Student: The target is a DUF86 domain-containing protein from the DPANN group: MENRVGDKTKEIDSYLEELESFLPESLEAYKKQLDKKAACERYFEKIVEAVVDLAFLIIKKKKLKSPDNDKHAFEILENSNLLSHELSERLQDAKSMRNIIAHEYGEIDDEKVFHAVTEELIPDTKKFLGVVG

The starting nanobody, numbered sequentially along its chain, is: EVQLVESGGGLVQPGGSLRLSCAASGGTFSTGAIGWFRQAPGKEREFVAAIGSRDGITAYADSVKGRFTISADNSKNTAYLQMNSLKPEDTAVYYCAKFRRRRYTDWGQGTLVTVSS

In silico complex, binder last:
Amino acid sequence: MENRVGDKTKEIDSYLEELESFLPESLEAYKKQLDKKAACERYFEKIVEAVVDLAFLIIKKKKLKSPDNDKHAFEILENSNLLSHELSERLQDAKSMRNIIAHEYGEIDDEKVFHAVTEELIPDTKKFLGVVG
Amino acid sequence: EVQLVESGGGLVQPGGSLRLSCAASGGTFSTGAIGWFRQAPGKEREFVAAIGSRDGITAYADSVKGRFTISADNSKNTAYLQMNSLKPEDTAVYYCAKFRRRRYTDWGQGTLVTVSS
Repeated sequence: MENRVGDKTKEIDSYLEELESFLPESLEAYKKQLDKKAACERYFEKIVEAVVDLAFLIIKKKKLKSPDNDKHAFEILENSNLLSHELSERLQDAKSMRNIIAHEYGEIDDEKVFHAVTEELIPDTKKFLGVVG
Repeated sequence: EVQLVESGGGLVQPGGSLRLSCAASGGTFSTGAIGWFRQAPGKEREFVAAIGSRDGITAYADSVKGRFTISADNSKNTAYLQMNSLKPEDTAVYYCAKFRRRRYTDWGQGTLVTVSS
């Protein structure tokens, strides 16, 4: 209990490393390697869920206002100067993308998901871990 | 920093089964992924299967999906590759590897699998 933030951080680090091990080398490979694509989508979901959990743990540890929802958790951290506006917005966008992936609202756009994984989720999550550490 | 040792290779008839083991020592087994790769004579090393250490998320090459199963026993620091319905084209040296620092860095010596009549 006392080091729940540290434990969650280690969990997220592990998921990031595992995601990178499944990530195909290019968008073309991503479209063709269906098992690796599915694994990447599952890791996207797990990482976003764990990042939200970490945000809630930090809010509780710092005795901040309880969030109304997952995106609100990032806003609370932003308003407390723990996250920049830009990082807060990008993490909220990651939550939106996770909902699209999990519920398959129409066709999933492989290019958008691959870009979100490689150019957004991975670096943004690493930055979040660096700020809260 | 992890030492990996493969075992379980051998000669088997088409349609047969083998179970490969990858025992790890000298490092952590609890993070990243363990992968199996193979290299047939005159060909490049190719991905076969991988398993994530934490939740057991797996991925398989199309050529082996449905026939091969990767698993891990963290209490024994060992990963396994169960190979069923083997075909002559599965003949190769099989390597296990540990993903670390953004690439597969720790490799075993390989174990030969020959599928022939």

How does it sit?

Tutor: Every structure and binding outcome here is predicted, not measured. The nanobody lies against target helices. Its CDR2 covers target Y15, E18, F22 and Y43, its CDR3 rests on target E17, E20 and S21, and its framework reaches target D35 and K36.

Student: What does R54N/D55E do in CDR2?

Tutor: It comes out behind in the prediction. N54 hydrogen-bonds to target S14 and E18 but gives up arginine's packing on E11 and Y15. E55 keeps aspartate's salt bridge to target K46, while binder S53 loses its backbone bond to E18. The new bonds apparently don't cover the losses.

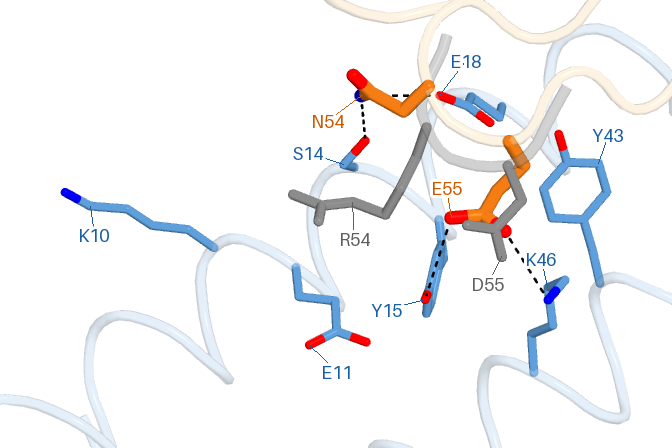
R54N/D55E near target E11, Y15, E18 and K46, with old side chains gray, new ones orange and target residues blue. Throughout, dashed lines are the polar contacts of just the one model drawn; the text counts only contacts that most of the models share.

Student: And I57Q/Y104T?

Tutor: That falls far behind, with no reliable pose. I57 in CDR2 lay against target A39, R42, Y43 and K46, whereas Y104 in CDR3 only grazed S21. Polar glutamine may suit that patch of ring and side-chain carbons poorly.

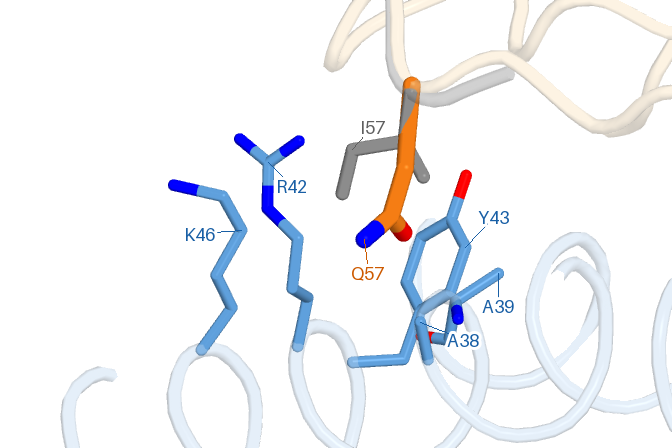
I57Q overlaid on the earlier pose, beside target A39, R42, Y43 and K46.

Student: How about R54K/F99L?

Tutor: The prediction puts it far behind and cannot place it confidently. Lysine keeps the charge but lacks the flat guanidinium group of R54, which lay by target E11 and Y15. Leucine removes a CDR3 ring from target E17, E20 and S21. Either could matter.

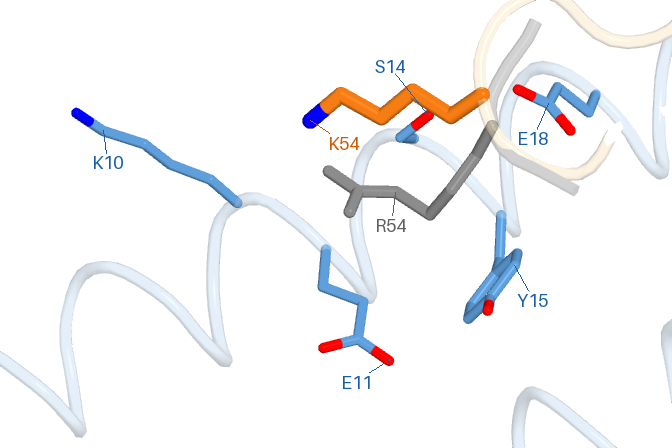
R54K overlaid on the earlier pose, near target E11, Y15 and E18.

Student: What happens with A59N/F99A?

Tutor: It comes out far behind, without a dependable pose. A59 in CDR2 nestled against target F22, D35 and K36, where asparagine may be too large or polar. Alanine at 99 also strips away the ring.

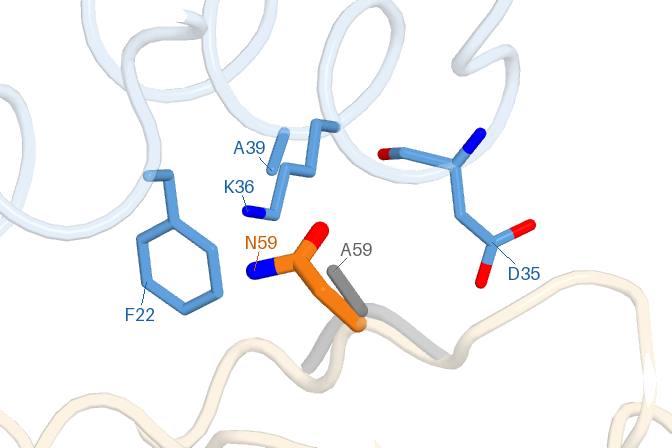
A59N overlaid on the earlier pose, beside target F22, D35 and K36.

Student: And D55E/R102K?

Tutor: It comes out about level. E55 keeps the bonds to target Y15 and K46 and adds packing on Y43. In CDR3, K102 still leaves a positive charge near target K126. Since D55E seems tolerated here, R54N looks the likelier cause of the first trial's setback.

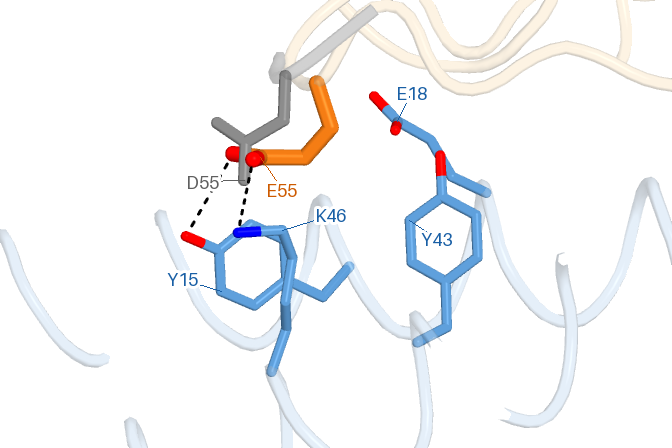
D55E among target Y15, E18, Y43 and K46.

Student: What of G52L/R100G?

Tutor: This pair lands far behind, and its pose is uncertain. G52 in CDR2 skimmed target E18, F22 and Y43, perhaps leaving no room for leucine. R100 only brushed target E17, though glycine there could loosen CDR3.

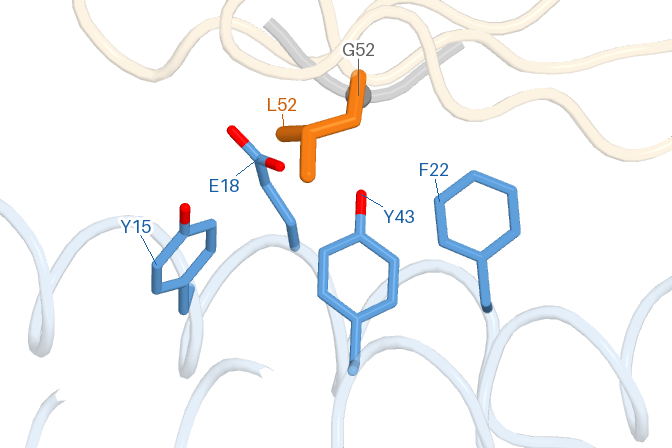
G52L overlaid on the earlier pose, near target E18, F22 and Y43.

Student: How does D55S/Y104F fare?

Tutor: It comes out ahead in the prediction and becomes the parent sequence. S55 gives up the salt bridge to target K46 and the bond to Y15, but hydrogen-bonds to E18 and Y43. F104 now packs on target S21, and binder R54 on S14. A small, neutral hydroxyl plausibly suits acidic E18 better than a carboxylate does, though the mutations share the credit.

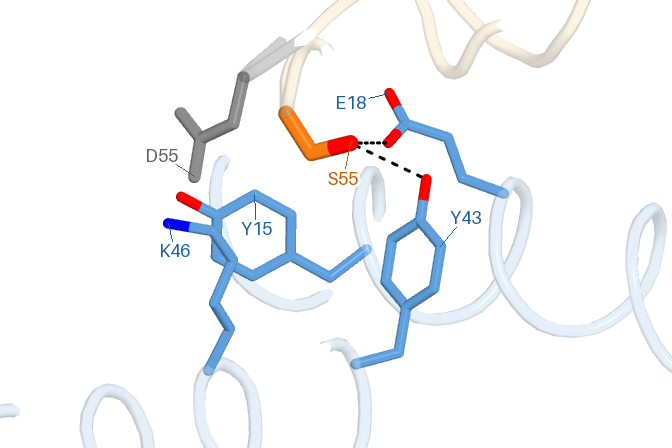
D55S among target Y15, E18, Y43 and K46.

Student: From that parent sequence, what does G52Y/S55K do?

Tutor: It drops far behind, with no trustworthy pose. Tyrosine may crowd the space by target F22, while lysine replaces serine's hydroxyl with a positive charge near target K46.

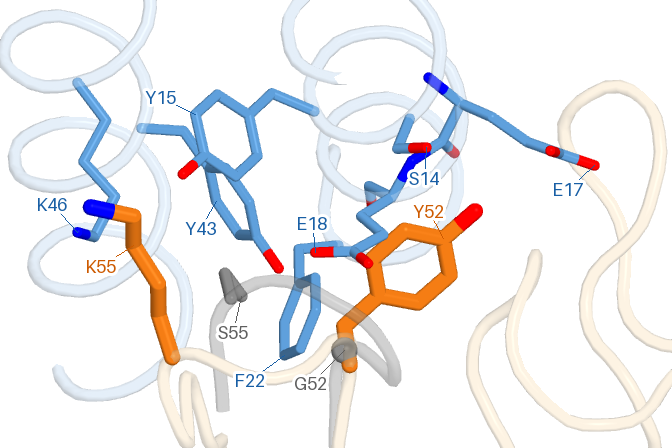
G52Y/S55K overlaid on the earlier pose, near target E18, F22, Y43 and K46.

Student: And T31I/S55I?

Tutor: The result is far behind the parent sequence. Position 31 in CDR1 makes no lasting contact either way. I55 still packs on target Y15, Y43 and K46 but loses the hydrogen bonds to E18 and Y43, suggesting that packing alone is insufficient there.

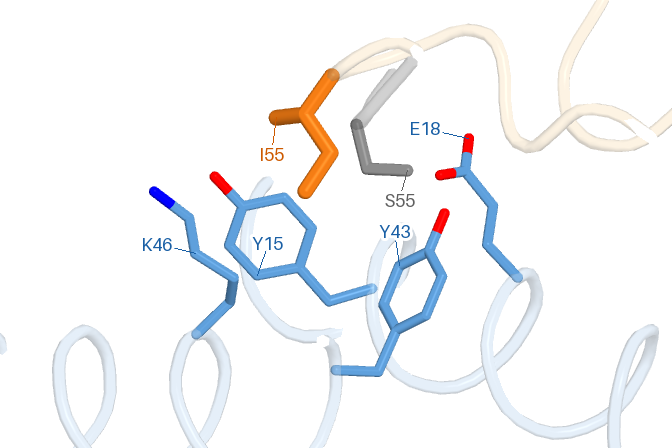
S55I among target Y15, E18, Y43 and K46.

Student: What about A33L/A50K?

Tutor: In the prediction it is far behind. L33 in CDR1 goes from grazing target S21 to packing on E18, S21 and F22. K50 in CDR2 stays against F22 and adds hydrogen bonds to S21. Yet binder F47, I57 and A59 lose contact with target K36, A39 and F22 respectively, so the added bulk may pry the interface apart.

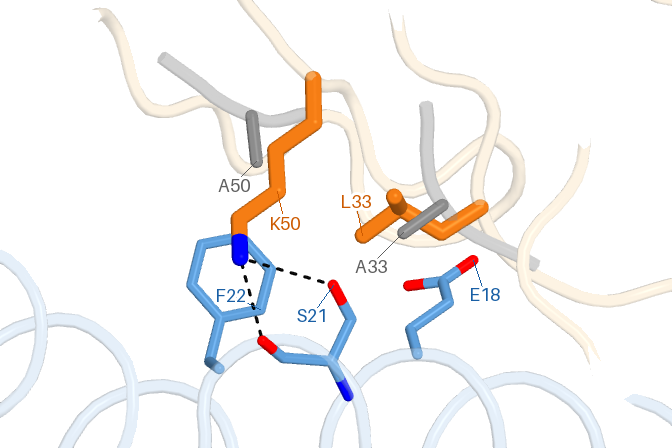
A33L/A50K beside target E18, S21 and F22.

Student: And S55N/F99Q?

Tutor: That comes out far behind, with no settled pose. Asparagine may not reproduce serine's bonds to target E18 and Y43, and glutamine replaces the ring on target E20 and S21 with a flexible polar chain.

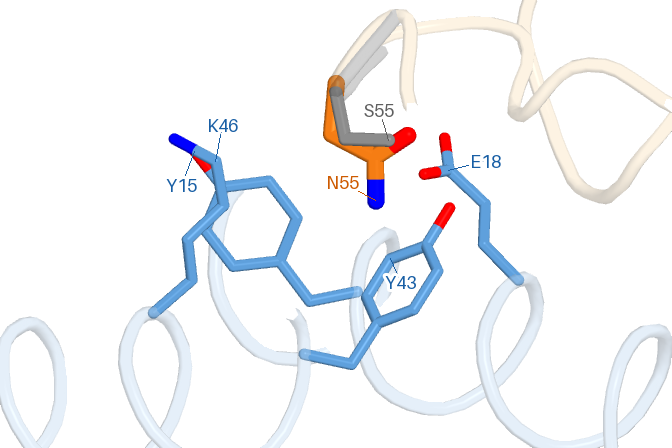
S55N overlaid on the earlier pose, among target Y15, E18, Y43 and K46.

Student: How does S53L/T105G do?

Tutor: It comes out ahead, and both mutations join the parent sequence. L53 in CDR2 keeps serine's backbone bond to target E18, and position 105 in CDR3 has no steady contact before or after. The contacts don't explain the gain.

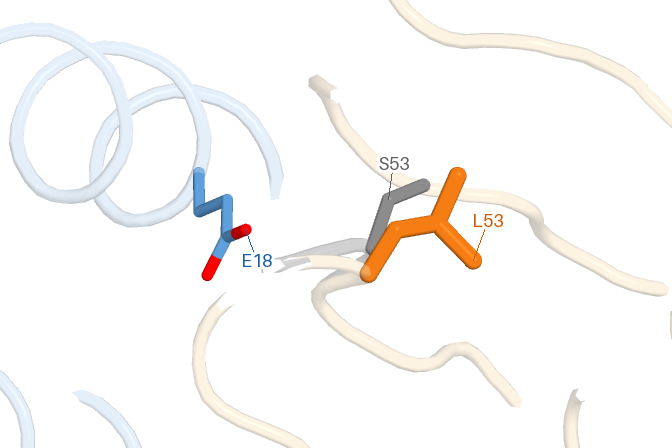
S53L beside target E18.

Student: What does G32H/G52R do to that parent sequence?

Tutor: It leaves it far behind, lacking a credible pose. G32 in CDR1 lightly touched target E17 and E18, and G52 skirted E18, F22 and Y43. Arginine might seem suited to a nearby acid, but as with leucine and tyrosine at 52, space may be lacking.

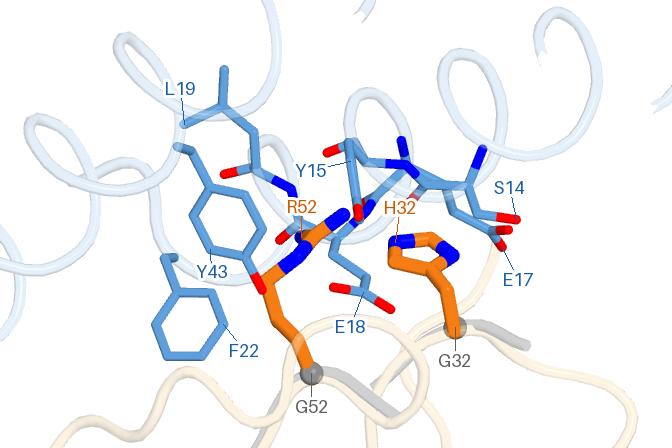
G32H/G52R overlaid on the earlier pose, near target E17, E18, F22 and Y43.

Student: And G32K/S55E?

Tutor: The prediction places it far behind. K32 packs on target E17, and E55 restores the bonds to target Y15 and K46 but loses those to E18 and Y43. Glutamate seemed level with aspartate earlier, but may be a poor substitute for serine. K32 could also contribute.

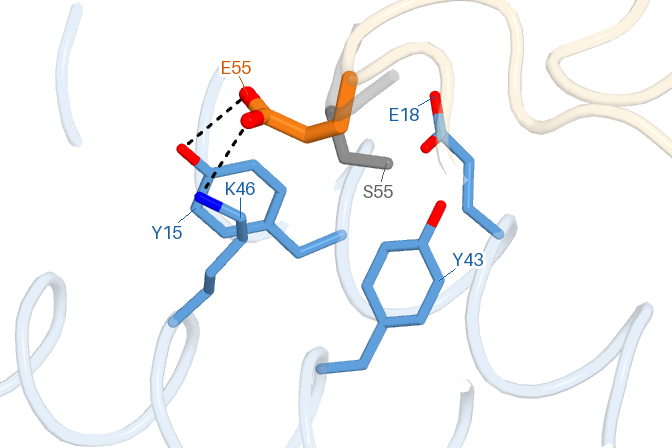
S55E among target Y15, E18, Y43 and K46.

Student: What about S55T/I57N?

Tutor: It comes out far behind, and no pose is convincing. Threonine keeps a hydroxyl but adds a methyl near target Y15 and Y43. Asparagine, like glutamine before, puts an amide where I57 packed on target A39 and Y43. The effects can't be separated.

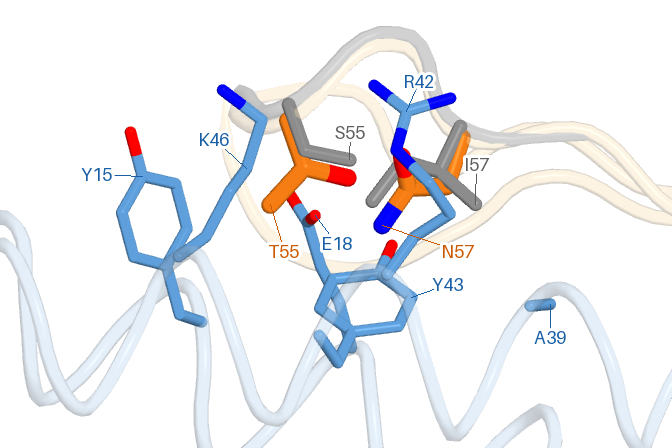
S55T/I57N overlaid on the earlier pose, near target Y15, E18, A39 and Y43.

Student: Which design is best overall?

Tutor: The one carrying S53L/D55S/Y104F/T105G, which comes out far ahead of the start in the prediction, with a confidently modelled interface: EVQLVESGGGLVQPGGSLRLSCAASGGTFSTGAIGWFRQAPGKEREFVAAIGLRSGITAYADSVKGRFTISADNSKNTAYLQMNSLKPEDTAVYYCAKFRRRRFGDWGQGTLVTVSS

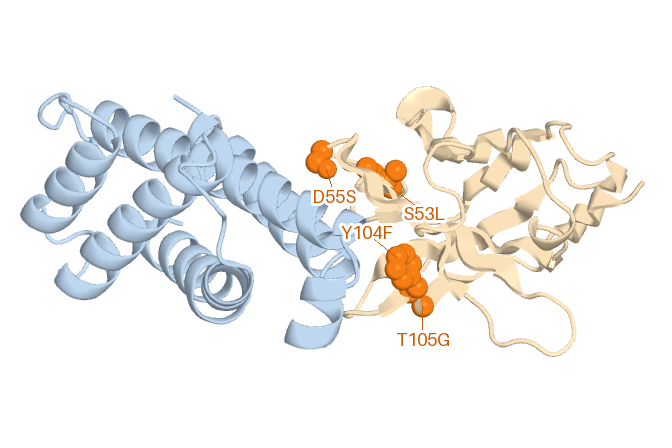
The final complex, with the target pale blue, the binder pale orange and side chains that differ from the start as orange spheres.

Student: So what does this target want from a binder?

Tutor: The predictions favor an interface carried by CDR2. The backbone at binder positions 53 to 55 bonds to target E18. Arginine at 54 packs on target Y15 and forms a salt bridge with E11, serine at 55 bonds to E18 and Y43, and hydrophobic isoleucine at 57 covers A39 and Y43. Alongside, an aromatic ring at 99 rests on target E20 and S21, while framework F47, Y60 and K65 hold target K36 and D35.

Mutations came in pairs, so individual preferences remain inferences. Still, the predictions favor keeping glycine at binder positions 32 and 52 and alanine at 33, 50 and 59. They argue against bulk at those sites, amides at 57, losing the ring at 99, and trading serine's hydrogen bonds at 55 for packing or a salt bridge.